# Substitutions in an antibody Fv against a bacterial nucleotidyl transferase domain

A helical phenylalanine, set among valines, a tyrosine and glutamates, was the most distinctive residue of the site on the target, a bacterial polymerase nucleotidyl transferase domain-containing protein.

Target sequence: MDRPDPITILRQSEHALRERGVLHAALFGSVARGDNHPGSDIDIMVEIDPDARITVFDYVELKEYISNLFEGPVDVVNRDGLKSYVAPAATADAVYAF

Starting Fv: VH: QVQLQESGPGLVKPSETLSLTCTVSGFSIDKQLLHWVRQAPGKGLEWLGVIDEGVGTEYNTPFTSRLTISVDTSKNQFSLKLSSVTAADTAVYYCARQHIRSLDHWGQGTLVTVSS VL: EIVLTQSPDFQSVTPKEKVTITCRASQSVSTFLHWYQQKPDQSPKLLIKHASTLQSGIPSRFSGSGSGTDFTLTINSLEAEDAATYYCQQSFRSSYTFGQGTKLEIK

Co-folded model of the target and the binder:
Amino acid sequence: MDRPDPITILRQSEHALRERGVLHAALFGSVARGDNHPGSDIDIMVEIDPDARITVFDYVELKEYISNLFEGPVDVVNRDGLKSYVAPAATADAVYAF
Amino acid sequence: QVQLQESGPGLVKPSETLSLTCTVSGFSIDKQLLHWVRQAPGKGLEWLGVIDEGVGTEYNTPFTSRLTISVDTSKNQFSLKLSSVTAADTAVYYCARQHIRSLDHWGQGTLVTVSS
Amino acid sequence: EIVLTQSPDFQSVTPKEKVTITCRASQSVSTFLHWYQQKPDQSPKLLIKHASTLQSGIPSRFSGSGSGTDFTLTINSLEAEDAATYYCQQSFRSSYTFGQGTKLEIK
């Protein structure tokens, strides 16, 4: 009932995500397409700033931060390496928050 | 359905390199962090290291000079190489998936014996 | 390095009884402490994540509590299938460590 839509949550989190090394964040998968079911994961795609030089442990904290923004299962995908030339399949259903 | 399975030689000679592969299914290796954990016979669990394909690796401090963890995304596999092994490296080796902060799926484990 | 010390190392218990296992961290790990069950010749299985959250598919007789340095795993009505070794594990910062394990046997 009082569930902010996932893209709004991501947009509202831009500052905190950028502080954690995120250049861009998007929804993708079934939630982004609008064909999700109960129990569907919320699929989040992040592009990590290579100049932020985050460690795997920093990335764990980032994934936890994102997971706590939503109710229900969340999958976070790192698309580092795709930011210059995005593969069409990777962006086919993505909805960018920033 | 998430599955992980270790494979590799069960016997390795001292001073050589231990090499194992974990084949995963039911998830893409670029979504989750991937770990190696070992257990010497009759002993507890020992964390070896973690990899995320896009971010990098971290190793448990005693292993930083001998351990390499790598990913082959085309085969949905990740690997462990441990150089200069001794009898102390005899253990069951597990691969495991991290979801958020916990290791929610584990492989079956594979025993590696280091012996002449 | 954060050392996790479990108590007891070994316990022989009667079915249907309540069992408590503790894990003490050498420094605060907040709530980033997890519990695993390992039956003989099997891989570990996640029971409790983030100190107190029951993993999907785990029976409700298992529960966890604590934060900071002191953590407890409780089995409220022990069943014969719960004979296993139990490990705590922390994921707080720059490396992960496991407790030494607690072996439970059924009388």

All structures and effects on binding were computed, and none was tested by experiment. Binder residues are marked VH or VL, and unmarked residues belong to the target. Numbering is sequential along each chain rather than by antibody convention.

In the starting model, CDR-H2 covered V56 and Y59, CDR-L3 lay against F57, and CDR-H3 reached V60 and E64. Each round made one substitution in the working design, the best design up to that point.

## 1. VL position 93

R to D at position 93, in CDR-L3, scored far below the starting design. The arginine had formed a salt bridge with E61, whereas the variant could not be placed reliably on the target. Repulsion between aspartate and glutamate was a plausible cause, and the arginine stayed.

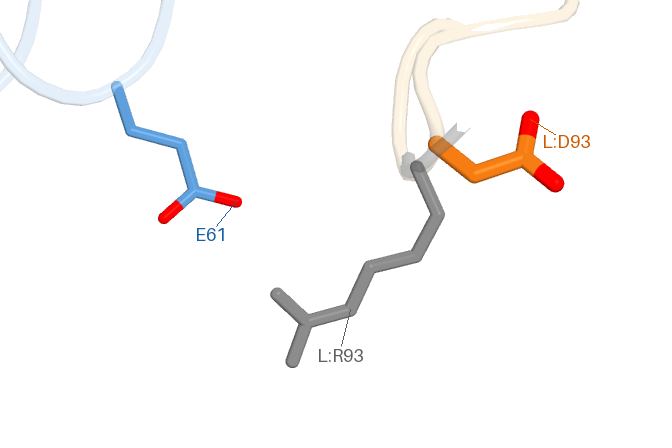
VL R to D at position 93 near E61, laid onto the earlier pose, with the old side chain gray, the new one orange and target residues blue. Throughout, dashed lines are the polar contacts of just the one model drawn; a bond that most other predictions lack is treated as absent in the text.

## 2. VH position 31

K to N at position 31, in CDR-H1, scored above the working design and was carried forward. The lysine had rested on V77 and made a backbone hydrogen bond to K63. Asparagine lay against V77, N78 and G81 and hydrogen-bonded to the backbone of N78. VH G54 also gained a backbone hydrogen bond to N78, while VH L33 lost contact with Y59 and K63. A short amide probably suited this stretch of backbone better than a long, flexible cation.

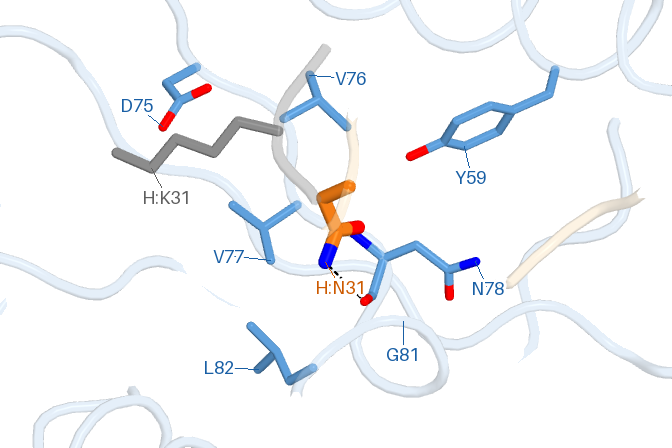
VH K to N at position 31, with V77, N78 and G81 among the target residues shown.

## 3. VL position 92

With F to K at position 92, in CDR-L3, the variant scored below the working design and was dropped. Phenylalanine had only grazed E61, and lysine made no lasting target contact despite its complementary charge. So marginal a contact did little to explain the decline.

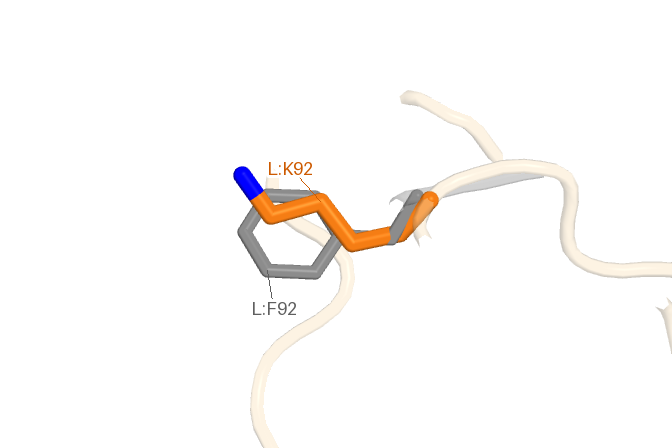
VL F to K at position 92, with no target residue near enough to draw.

## 4. VH position 33

L to V at position 33, in CDR-H1, scored below the working design. Both side chains met V60, but VH R101 lost its contact there, while VH W47 gained one with F57 and VH E58 with T55. The shorter, branched valine may have loosened the packing around V60. Leucine was retained.

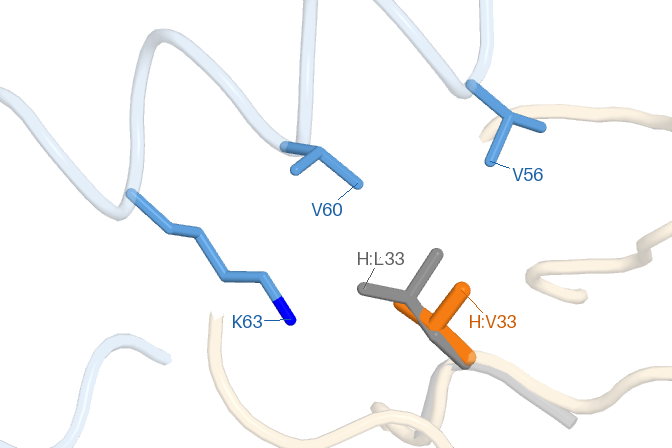
VH L to V at position 33, beside V56, V60 and K63.

## 5. VL position 32

F to Y at position 32, in CDR-L1, scored about level with the working design and was not adopted. The ring still lay against E64, and the new hydroxyl hydrogen-bonded to it. That bond may only have repaid the cost of displacing water from both groups.

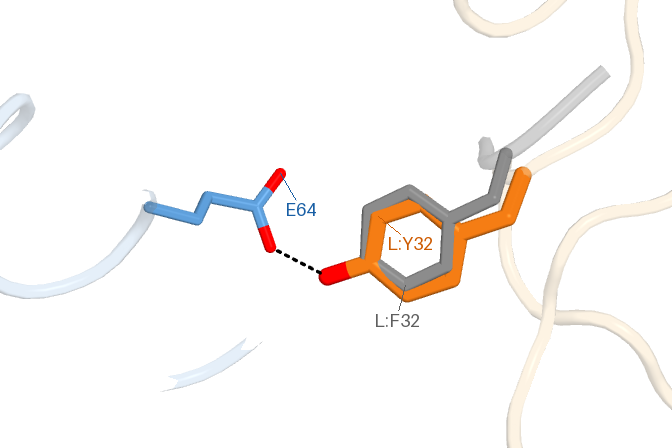
VL F to Y at position 32, beside E64.

## 6. VL position 92

F to L at position 92 scored much like the working design, so phenylalanine remained. Leucine likewise just brushed E61, and a new salt bridge between VL R93 and D58 brought no evident benefit. Together with the lysine result, this suggested a preference for a hydrophobic side chain here.

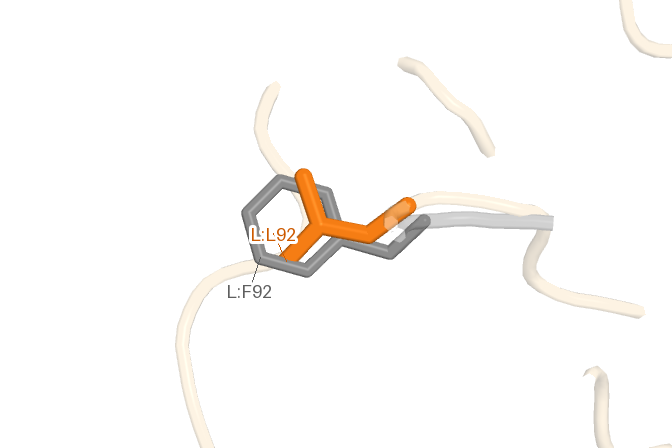
VL F to L at position 92, with no target residue in drawing range.

## 7. VH position 57

The variant with T to R at position 57, in CDR-H2, scored on a par with the working design and was set aside. Both residues made only glancing contact with V56, and the added charge found no target partner.

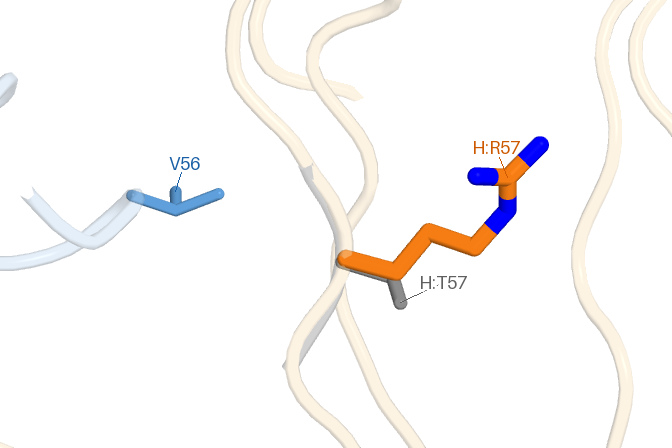
VH T to R at position 57, near V56.

## 8. VH position 103

L to F at position 103, in CDR-H3, scored above the working design and was kept. Neither residue held a steady contact with the target, but VH W47 now packed against F57 and VH R101 formed a salt bridge with E61. The larger ring may have acted from within the Fv, adjusting how the interface residues were presented.

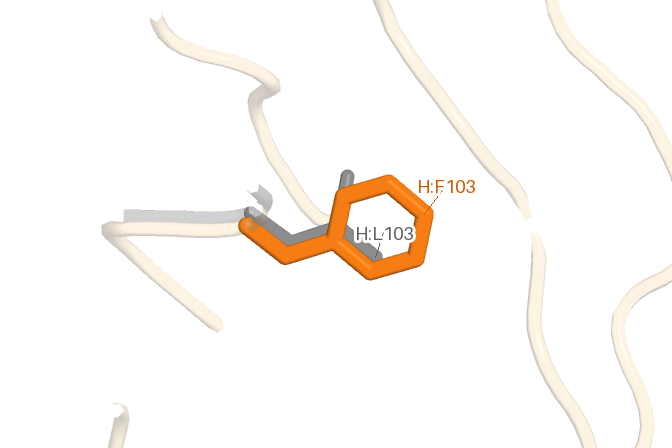
VH L to F at position 103, with no target residue close enough to show.

## 9. VH position 50

V to W at position 50, in CDR-H2, scored far below the working design and was discarded. Valine had sat directly against V56, and the tryptophan variant gave no dependable model of the complex. The indole was probably too bulky for that space.

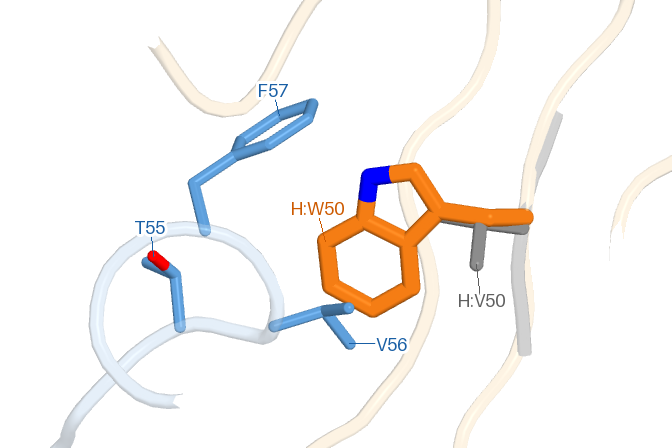
VH V to W at position 50, overlaid on the earlier pose with T55, V56 and F57.

## 10. VH position 54

G to L at position 54, in CDR-H2, scored about the same as the working design. Leucine traded the backbone hydrogen bond to N78 for packing against N78, D80 and G81. VH L33 also reached K63, and VH V55 reached I54 and T55. The added packing may simply have offset the lost bond, and glycine stayed.

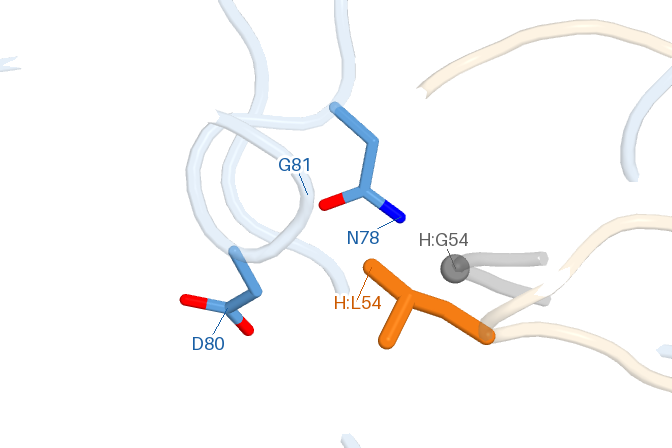
VH G to L at position 54, beside N78, D80 and G81.

## 11. VH position 98

After Q to Y at position 98, in CDR-H3, the Fv scored below the working design. Tyrosine packed against V60, which glutamine had only skimmed, and the salt bridge from VL R93 to E61 reappeared. These gains did not account for the decline, though crowding by the ring was possible. Glutamine was retained.

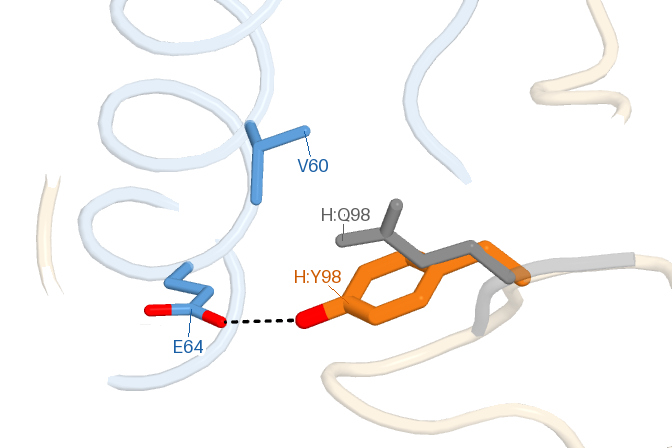
VH Q to Y at position 98, near V60 and E64.

## 12. VH position 100

I to L at position 100, in CDR-H3, scored above the working design and was adopted. Isoleucine had packed against E64, whereas leucine lightly touched V60, K63, E64 and S67, and VH R101 lost its salt bridge with E61. The contacts left the improvement unexplained. Moving the branch point away from the backbone may have eased the loop's conformation.

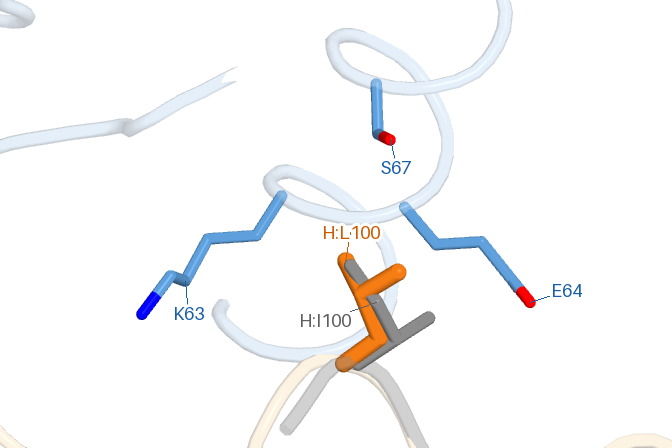
VH I to L at position 100, alongside K63, E64 and S67.

## 13. VH position 50

V to S at position 50 scored far below the working design, and valine again remained. Serine scarcely reached V56, and VH L33 shifted its packing from V60 to V56. Since both a small polar residue and a large aromatic one fared badly, the position seemed to need a compact hydrophobic side chain.

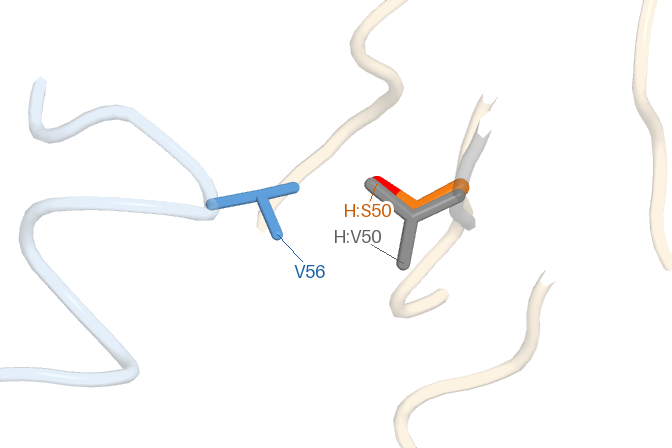
VH V to S at position 50, next to V56.

## 14. VH position 56

With G to R at position 56, in CDR-H2, the variant scored far below the working design and was rejected. Glycine had lain just within reach of V56, while arginine left the placement on the target uncertain. There may have been no room for a long side chain, or the loop may have needed glycine's backbone freedom.

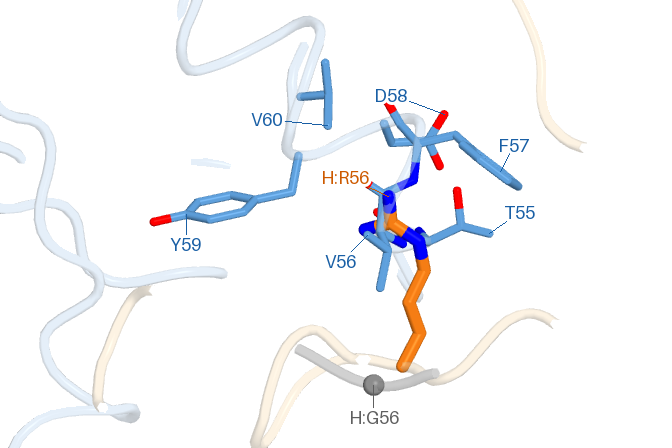
VH G to R at position 56, superimposed on the earlier pose with T55 through V60.

## 15. VL position 95

S to P at position 95, in CDR-L3, scored below the working design and was not kept. Serine's faint contact with F57 disappeared. Because proline restricts the backbone, it may have strained the segment between VL S94 and VL Y96, both partners of that ring.

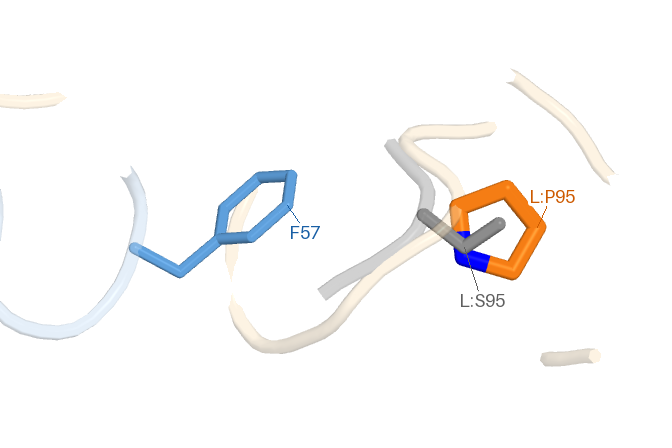
VL S to P at position 95, near F57.

## 16. VH position 58

E to Y at position 58, in CDR-H2, scored roughly even with the working design, leaving glutamate in place. Glutamate had lain across V56 and F57, whereas tyrosine met only F57. Aromatic packing perhaps compensated for the lost contact.

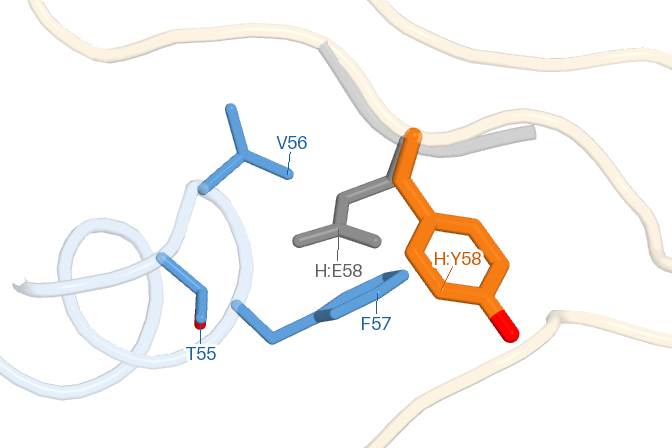
VH E to Y at position 58, with T55, V56 and F57.

## 17. VL position 94

S to G at position 94, in CDR-L3, scored about level with the working design and was not taken forward. Serine's packing against F57 dwindled to a light touch with glycine, suggesting that this side chain contributed little.

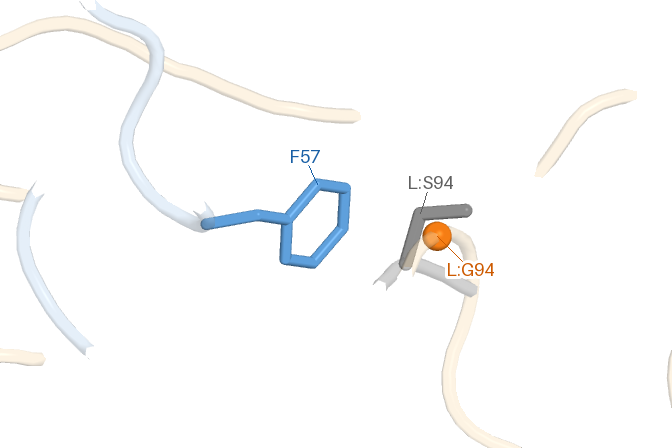
VL S to G at position 94, beside F57.

## The final design

The best design came from round 12 and scored far above the start, with a moderately confident predicted interface. It carried three VH substitutions: K to N at position 31, I to L at position 100 and L to F at position 103.

Final Fv: VH: QVQLQESGPGLVKPSETLSLTCTVSGFSIDNQLLHWVRQAPGKGLEWLGVIDEGVGTEYNTPFTSRLTISVDTSKNQFSLKLSSVTAADTAVYYCARQHLRSFDHWGQGTLVTVSS VL: EIVLTQSPDFQSVTPKEKVTITCRASQSVSTFLHWYQQKPDQSPKLLIKHASTLQSGIPSRFSGSGSGTDFTLTINSLEAEDAATYYCQQSFRSSYTFGQGTKLEIK

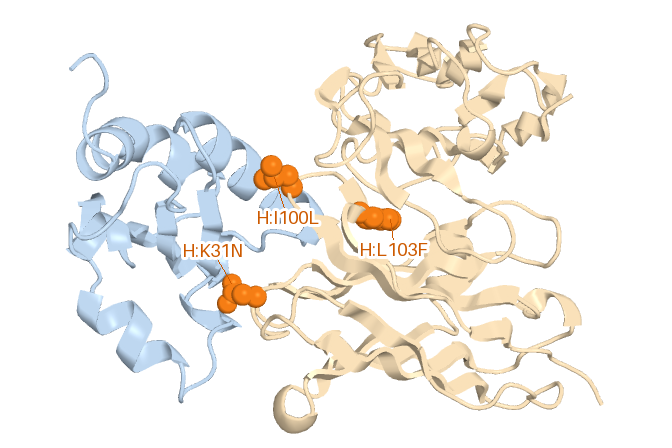
The final complex, with the target pale blue, the binder pale orange and the side chains that differ from the start as orange spheres.

## What the predictions favored

The predictions favored a close fit over the hydrophobic helical patch of V56, F57, Y59 and V60. Compact valine at VH 50 suited V56, and leucine at VH 33 suited V60. VH W47, VH E58, VL S94 and VL Y96 surrounded F57, while VH D52 and VH V55 met Y59.

Polar partners bordered this patch. A short amide at VH 31 bonded to the backbone of N78 and G81, VH E53 paired with K83, and VH R101, VL F32 and VL H50 engaged E64. Arginine was strongly preferred to aspartate at VL 93, although its salt bridge with E61 was absent from the final model. In CDR-H3, leucine at VH 100 and phenylalanine at VH 103 were favored despite little or no direct contact.

The models argued most strongly against a bulky or small polar residue at VH 50, arginine at VH 56 and negative charge at VL 93. They also disfavored valine at VH 33, tyrosine at VH 98, lysine at VL 92 and proline at VL 95. Extra contacts alone did not reliably improve predicted binding, which appeared to depend more on side chains of the right size, shape and charge.